# Varying a minibinder against a flavin reductase like protein

The target is a bacterial flavin reductase like domain-containing protein.

Target sequence: MHTPSPFNSREFRDVLGRFATGVTVVTTNGPAGPYGLTANAFSSLSLDPPLVLVCVAQGGQSCECIQRNGVFAVNILSAEQGAISQYFASRDRPRDAAAFCEIAHRTGDSGAALIDGALAYLDCRLAASHDAGDHIIFIGEVLDLGKSAEGIPLLFYQGRYRELKTRTSTPRKRRRRSPRRAARSRP

Starting binder sequence: PEIHVFDFYDEEVSVEQAPVTPREFLERRGFKVALVYRYEKDGKPYVRFFADKDGEFIRIKVLDKEVNQ

In silico complex, binder last:
């Protein structure tokens, strides 16, 4: 029997939003067809065996697609990919084979889409799933992975996308090399 | 065209009759169109635009037949 919480869901989400995350698009393909959804409830889980997890809300196609397909890829988005994040989070989008027509991608070894321009990807077989309230925890064993040499992450904090701020270390002048002076003081 | 405007959280915030194309509507407001896609709802084809201005996203929706008006 569920005991009522001393807080409401808005308050809970507000507190959770203080934990900054990256943003992923979870993709899958197989007997249930291709599918993708935006998720920020991602975590590493184990190094040996190499495991990750994602938490996916029940009530739509997402959980059934992942379970029937038995695979998923985690596409870690770059700061340039906010529109892709918004697309895979939108209710009003194609949910069939057309879902990827406007999204540049390639096919991973699992069959899941690997989104072009992503900061990194983890291509997984589904190792386990666990019902947990209104979500399912999907545990994936990582079969293949990759990363971009460059790029900064798309961040999610307090319900909005954010960018990493480059530290503005006060530069001295790049000339460092006469016995007289250091290159640069602060501006 | 009749342009439905949505905020970052996909909630409709206004409906505007624009004398320009949906793309021009966004660009005049300083947004850069980042993604465009089509979908069908209730038997009607729509076009949706996702646009960005310095990291703030908005969305608009317009009937497909009106996208070039």
């Amino acid at each position: 029997m569920h005991t009522p919480s001393p807080f409401n869901s808005r308050e809970f989400r507000d507190v959770l939003g203080r934990f900054a995350t990256g943003v992923t698009v979870v993709t899958t393909n197989g007997p249930a067809g291709p599918y993708g959804l935006t998720a920020n409830a991602f975590s590493s889980l184990s190094l040996d065996p190499p495991l990750v997890l994602v938490c996916v809300a029940q009530g739509g196609q997402s959980c059934e697609c992942i379970q029937r397909n038995g695979v998923f890829a985690v596409n870690i988005l770059s700061a340039e990919q906010g529109a892709i994040s918004q697309y895979f989070a939108s209710r009003d989008r194609p949910r069939d084979a057309a879902a990827f027509c406007e999204i540049a991608h390639r096919t991973g070894d699992s069959g899941a889409a690997l989104i072009d321009g992503a900061l990194a990807y983890l291509d997984c077989r589904l190792a386990a799933s666990h019902d947990a309230g209104d979500h399912i925890i999907f545990i994936g064993e990582v079969l293949d992975l990759g990363k971009s040499a460059e790029g900064i992450p798309l961040l999610f904090y307090q319900g909005r996308y954010r960018e990493l701020k480059t530290r503005t270390s006060t530069p001295r002048k790049r000339r460092r090399r006469s016995p007289r002076r250091a290159a640069r003081s602060r501006p | 065209p009749e342009i439905h405007v949505f905020d970052f959280y996909d909630e409709e915030v206004s409906v505007e009759q624009a004398p320009v194309t949906p793309r021009e509507f966004l660009e005049r407001r300083g947004f850069k169109v980042a993604l465009v896609y089509r979908y069908e709802k209730d038997g009607k084809p729509y076009v949706r635009f996702f646009a960005d201005k310095d990291g703030e996203f908005i969305r608009i929706k317009v009937l497909d037949k009106e996208v070039n008006q």

Every structure and effect described here comes from a computer model's prediction of the interface, not from measurement.

## The strands facing target Ala83 to Pro94

What happens when the binder takes three mutations: phenylalanine 8 to aspartate, leucine 35 to arginine and glutamate 56 to tryptophan?

Prediction: Binding is much weaker, and the starting sequence remains the working design. Binder Phe8 originally rests against target Gln86 and Tyr161, and binder Leu35 against target Ala83, Tyr87 and Ile103, while position 56 has no stable partner. Charges probably suit these largely nonpolar spots poorly, but the mutant cannot be placed reliably, and no single mutation can be blamed.

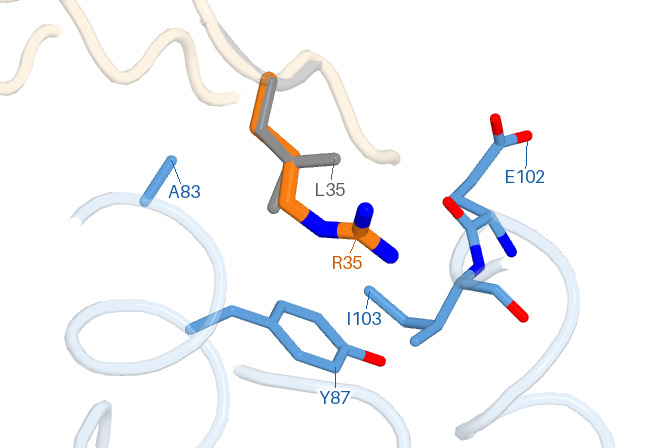
Leucine 35 to arginine, overlaid on the earlier pose, with the old side chain gray, the new one orange, and target Ala83, Tyr87, Glu102 and Ile103 blue. The close-ups each come from a single predicted structure, whose polar contacts are dashed; a bond that most other predictions lack is treated as absent in the text.

What about aspartate 10 to threonine, alanine 34 to valine, tyrosine 39 to lysine and phenylalanine 57 to glutamine?

Prediction: This mutant is expected to be a much weaker binder. Binder Asp10 and Ala34 only graze the target, whereas Tyr39 covers target Asp92 and Pro94, and binder Phe57 covers target Gly82, Ala83, Gln86 and Tyr161. Losing the rings is the likelier cause, though the new contacts are uncertain.

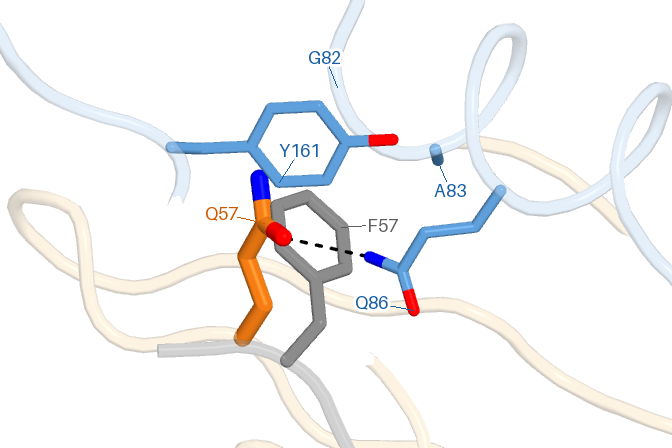
Phenylalanine 57 to glutamine, beside target Gly82, Ala83, Gln86 and Tyr161.

How does tyrosine 37 to tryptophan fare?

Prediction: Binding is weaker. On the binder's third strand, Tyr37 lies against target Tyr87, Arg93, Pro94 and Glu102 and hydrogen bonds to the Asp92 backbone. Tryptophan is bulkier and lacks the hydroxyl, so it may fit less well, although the model gives no dependable arrangement to check.

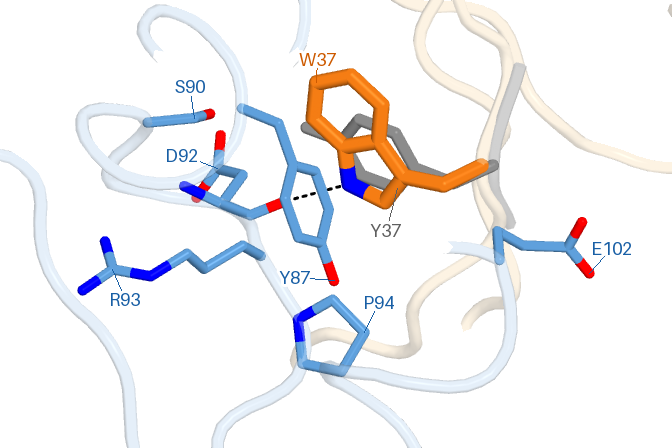
Tyrosine 37 to tryptophan, among target Tyr87, Asp92, Arg93, Pro94 and Glu102.

What does tyrosine 39 to lysine do alone?

Prediction: A weaker binder is expected. Lysine might seem a natural partner for target Asp92, but the mutant finds no convincing placement. The binder's ring probably offers target Asp92 and Pro94 a broad surface that a flexible chain cannot replace.

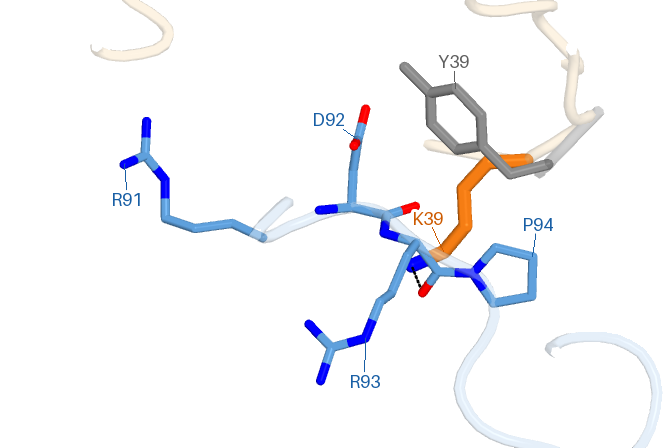
Tyrosine 39 to lysine, beside target Arg91, Asp92, Arg93 and Pro94.

And tyrosine 37 to lysine?

Prediction: Binding is stronger, and this mutant becomes the working design. Binder Lys37 keeps the contact with target Tyr87, gives up tyrosine's other partners and hydrogen bonds to the backbone of target Cys101. Binder Asp10 also settles against target Ser90. Lysine's carbon chain can lie along a ring while its amine reaches a backbone carbonyl, which may explain the gain.

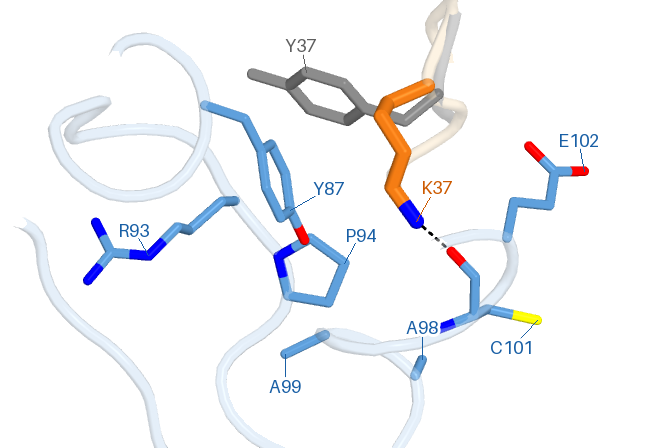
Tyrosine 37 to lysine, near target Tyr87, Arg93, Pro94, Cys101 and Glu102.

## Around target Gln86, Tyr161 and Asp92

What follows from leucine 35 to lysine, phenylalanine 50 to isoleucine and glutamate 56 to arginine?

Prediction: This mutant is expected to bind much more weakly. In the working design, binder Leu35 and Phe50 cover the target helix around Tyr87, and binder Glu56 forms a salt bridge with target Arg160. Lysine brings charge to a nonpolar patch, and arginine could repel Arg160. Either might contribute, but the modelled complex is too uncertain to tell.

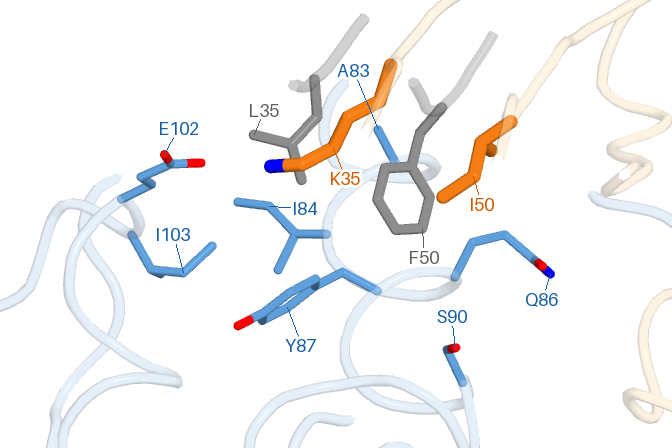
Phenylalanine 50 to isoleucine and leucine 35 to lysine, near target Ala83, Gln86, Tyr87 and Ile103.

What is the effect of phenylalanine 57 to methionine?

Prediction: Binding is much weaker, with no well-defined complex. Phe57, on the binder's fifth strand, spans target Gly82, Ala83, Gln86 and Tyr161. Methionine is also hydrophobic, so the loss suggests that the ring's flat, rigid shape matters.

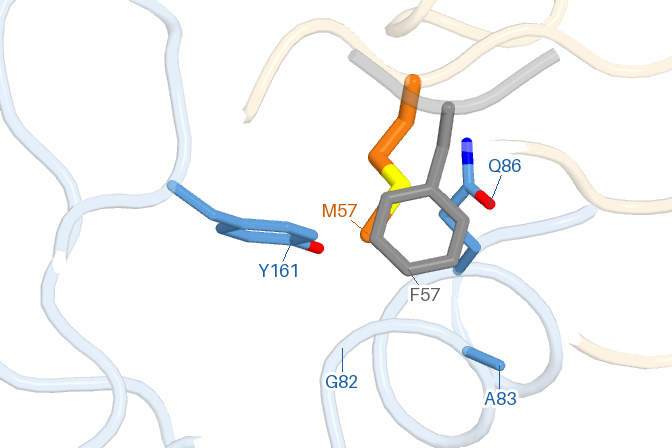
Phenylalanine 57 to methionine, beside target Gly82, Ala83, Gln86 and Tyr161.

How does the binder respond to lysine 41 to histidine?

Prediction: It is expected to be a weaker binder. Binder Lys41 forms a salt bridge with target Asp92, whereas the shorter, mostly neutral histidine has no lasting contact. Hydrogen bonds from binder Tyr9 to target Gly159 and from binder Arg59 to target Ser90 also disappear. Some new packing elsewhere apparently fails to compensate.

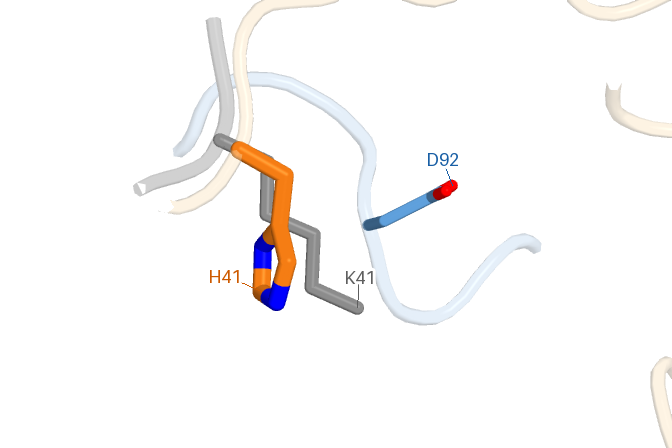
Lysine 41 to histidine, beside target Asp92.

What comes of combining phenylalanine 8 to valine, phenylalanine 50 to isoleucine and phenylalanine 57 to leucine?

Prediction: Binding is much weaker, and the mutant's position on the target is unresolved. Each of these binder rings touches target Gln86, so shrinking them together may strip too much cover from that helix. The methionine result makes position 57 a suspect, but this mutant does not isolate it.

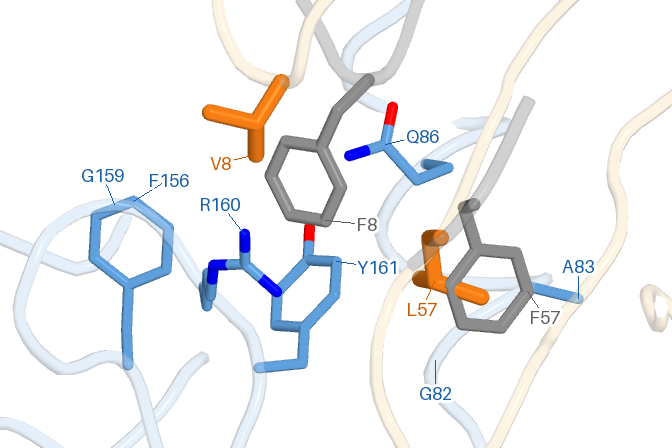
Phenylalanine 57 to leucine and phenylalanine 8 to valine, near target Gly82, Gln86, Phe156 and Tyr161.

What about phenylalanine 8 to glutamine by itself?

Prediction: A much weaker binder is expected. From a binder loop, Phe8 leans on target Gln86, Phe156, Arg160 and Tyr161. A polar amide is probably a poor match for this partly aromatic patch, though no trustworthy structure emerges for the mutant.

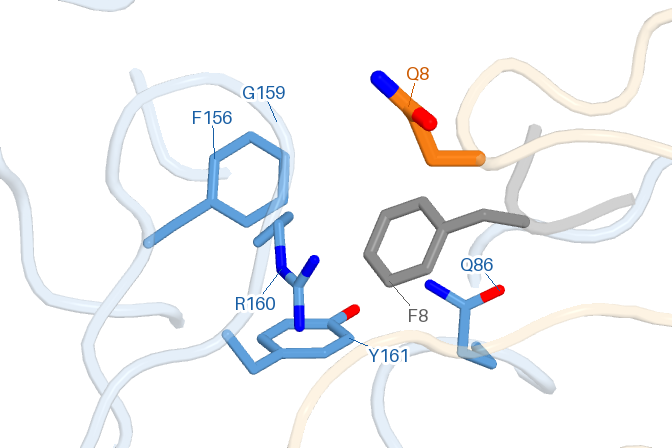
Phenylalanine 8 to glutamine, among target Gln86, Phe156, Gly159, Arg160 and Tyr161.

How do phenylalanine 8 to valine, lysine 37 to tyrosine and phenylalanine 50 to isoleucine fare together?

Prediction: Binding is stronger, and all three mutations enter the working design. Binder Tyr37 regains target Arg93, Pro94 and the hydrogen bond to the Asp92 backbone. Ile50, on the binder's fourth strand, reaches target Ala83 as well as Gln86 and Tyr87, while binder Val8 only brushes its patch.

Lysine was preferred at position 37 earlier, so the better choice there may depend on its neighbours. Val8 and Ile50 also appeared in a mutant predicted to be much weaker, but alongside Lys37 and Leu57.

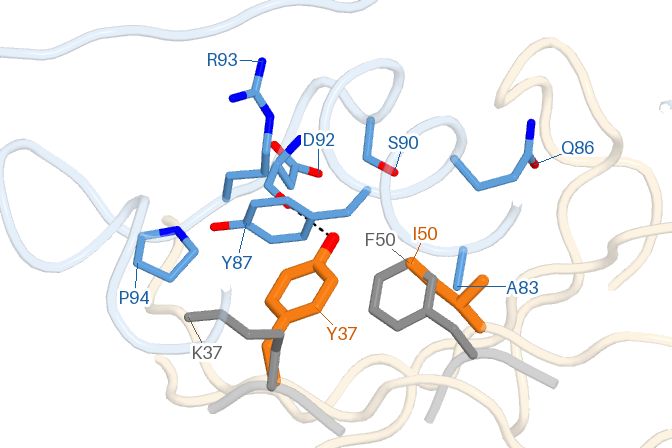
Lysine 37 to tyrosine and phenylalanine 50 to isoleucine, near target Ala83, Gln86, Tyr87, Asp92 and Pro94.

What happens with tyrosine 9 to phenylalanine, tyrosine 39 to phenylalanine, lysine 41 to aspartate and phenylalanine 57 to methionine?

Prediction: This mutant is expected to be a weaker binder. Binder Asp41 puts a negative charge near target Asp92 in place of a salt bridge, although binder Arg48 and Lys61 now pair with Asp92 instead. Binder Phe9 loosens from target Arg13 and Phe156, binder Phe39 loses target Arg93, and binder Met57 keeps the old ring's partners. Repulsion and poorer packing could both contribute.

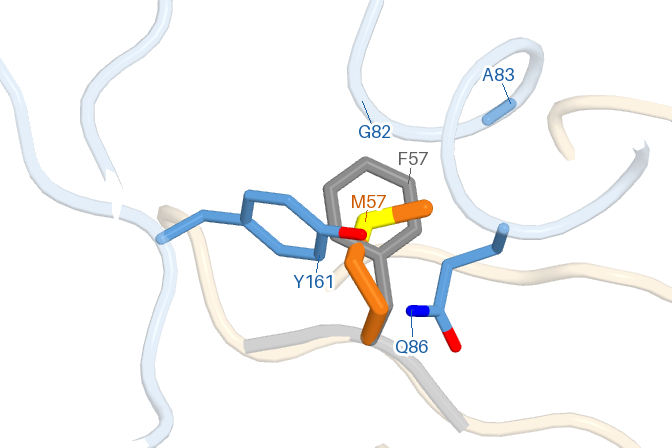
Phenylalanine 57 to methionine, with the old binder overlaid on the new pose, beside target Gly82, Ala83, Gln86 and Tyr161.

And aspartate 7 to asparagine, aspartate 10 to glutamate, tyrosine 39 to lysine and phenylalanine 57 to isoleucine?

Prediction: Binding is much weaker. Binder position 7 had little contact to lose, and Glu10 still reaches target Ser90 and Arg91. Binder Lys39 hydrogen bonds to the backbone of target Asp92 but leaves Arg93 and Pro94, while binder Tyr37 and Lys41 lose their bonds to that aspartate. Binder Ile57 no longer reaches target Ala83. The two lost rings are plausible causes, given the earlier single mutations at those positions.

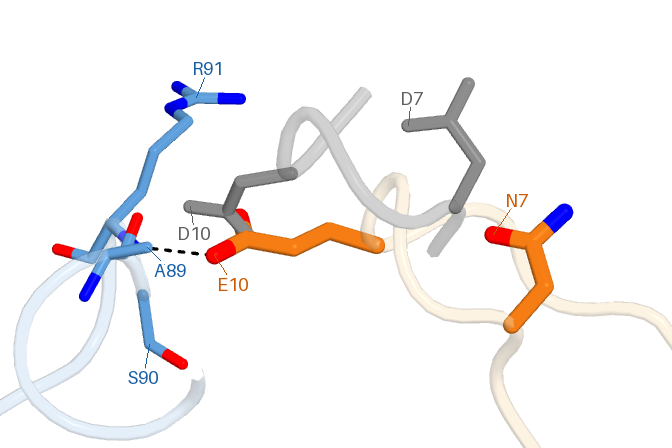
Aspartate 10 to glutamate and aspartate 7 to asparagine, near target Ala89, Ser90 and Arg91.

What does phenylalanine 57 to methionine do alone in the current working design?

Prediction: Once again, a much weaker binder is expected. Binder Met57 still touches target Gly82, Ala83, Gln86 and Tyr161, and binder Lys61 gains a salt bridge with target Asp92, so the contacts do not explain the drop. A ring may simply fit more snugly. The four-mutation variant containing Met57 lost less, suggesting that its other changes together offset some of the cost.

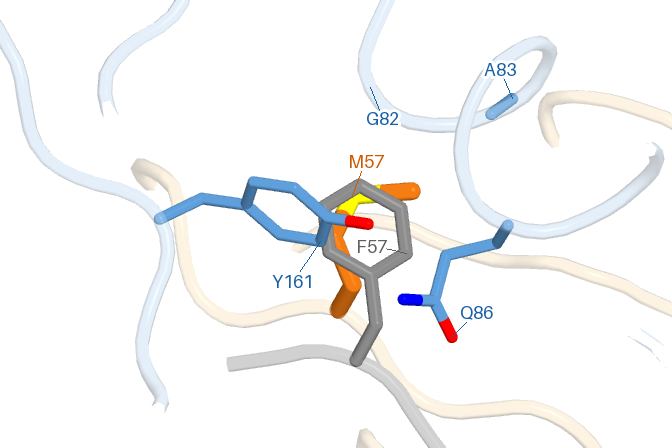
Phenylalanine 57 to methionine, facing target Gly82, Ala83, Gln86 and Tyr161.

## Along the target loop from Ser90 to Pro94

How does arginine 59 to valine fare?

Prediction: Binding is stronger, and Val59 joins the working design. On the binder's fifth strand, Arg59 hydrogen bonds to target Gln86 and Ser90, whereas valine only rests against Gln86. Meanwhile, binder Arg48 gains a salt bridge with target Asp92, and binder Asp10 loses a backbone hydrogen bond to target Arg91. Removing a positive charge may let Arg48 engage the loop more easily.

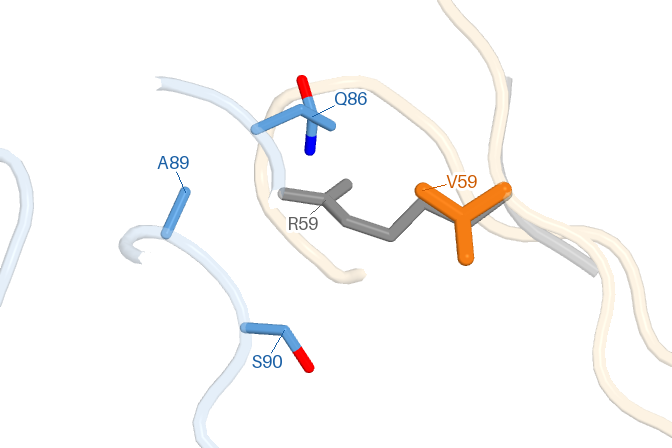
Arginine 59 to valine, beside target Gln86, Ala89 and Ser90.

What results from tyrosine 9 to histidine, tyrosine 39 to phenylalanine, arginine 48 to alanine and valine 59 to arginine?

Prediction: This mutant is expected to be a stronger binder and becomes the working design. Binder Ala48 gives up the bonds to target Ser90 and Asp92, and the restored Arg59 takes them over, while binder Lys61 also pairs with Asp92. Binder Phe39 keeps tyrosine's packing on target Asp92, Arg93 and Pro94, and binder His9 meets target Gly159 instead of Arg13 and Phe156. One arginine across positions 48 and 59 may serve better than two, though no mutation here is isolated.

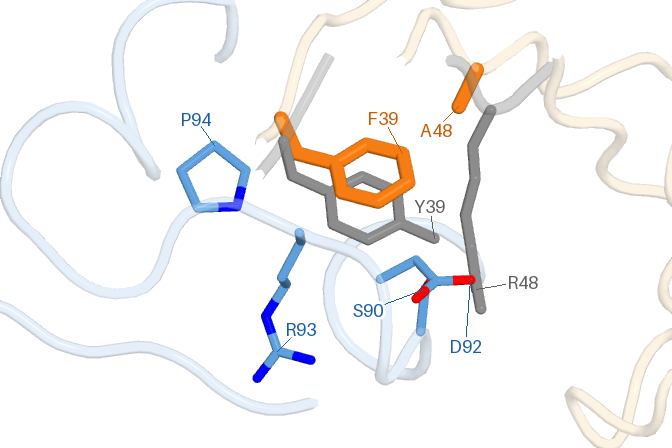
Tyrosine 39 to phenylalanine and arginine 48 to alanine, near target Ser90, Asp92, Arg93 and Pro94.

What about phenylalanine 6 to valine, tyrosine 37 to serine and glutamate 56 to leucine?

Prediction: Binding is much weaker. Binder positions 6 and 56 make only glancing contact beforehand, so position 37 is the likeliest cause. Serine keeps target Tyr87 but loses Arg93, Pro94 and the hydrogen bonds to Ser90 and Asp92. The binder shifts, its Lys41 salt bridge breaks, and its Asp10 comes close to the like-charged target Asp92.

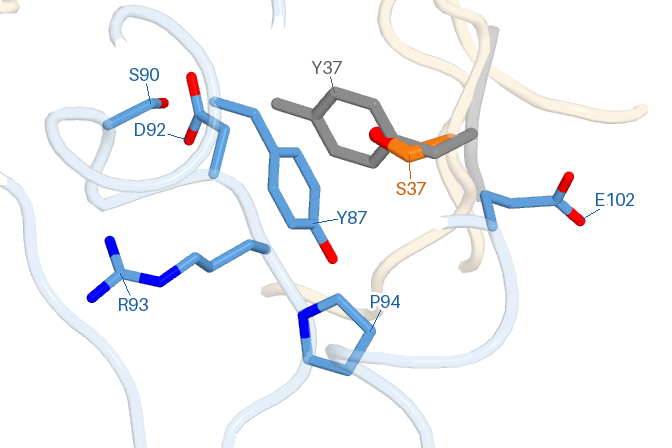
Tyrosine 37 to serine, among target Tyr87, Ser90, Asp92, Arg93 and Pro94.

## The interface as a whole

The best design overall is predicted to bind much more strongly than the start. It carries Val8, His9, Phe39, Ala48 and Ile50, with Tyr37 and Arg59 back as they began.

Final binder sequence: PEIHVFDVHDEEVSVEQAPVTPREFLERRGFKVALVYRFEKDGKPYVAFIADKDGEFIRIKVLDKEVNQ

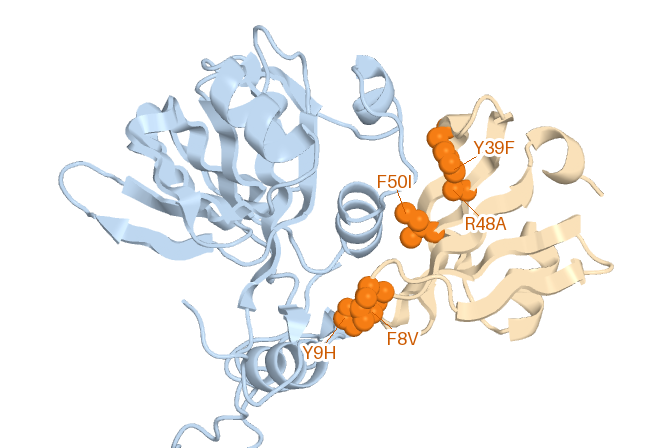
The final complex, with the target pale blue, the binder pale orange and the side chains that differ from the start as orange spheres.

The predictions favor nonpolar cover for the target helix from Gly82 to Tyr87. Binder Phe57 is the clearest preference, since every mutant that replaces it is predicted to be weaker. Binder Leu35 and Ile50 lie against target Tyr87. Binder position 8, beside target Tyr161, suits a hydrophobic side chain: phenylalanine, or valine in the company of Tyr37 and Ile50.

Along the target loop from Ser90 to Pro94, they favor an aromatic ring at binder position 39 and a side chain at 37 that both packs and reaches a backbone hydrogen bond, as tyrosine does in the final design and lysine does earlier. Binder Asp10 pairs with target Arg91, while binder Lys41, Arg59 and Lys61 surround target Asp92 with positive charge.

The predictions argue against glutamine at binder position 8, tryptophan at 37, lysine at 39, histidine at 41 and methionine at 57. Charge at 35, serine at 37 and aspartate at 8 or 41 also look worth avoiding, though that evidence comes only from combined mutations.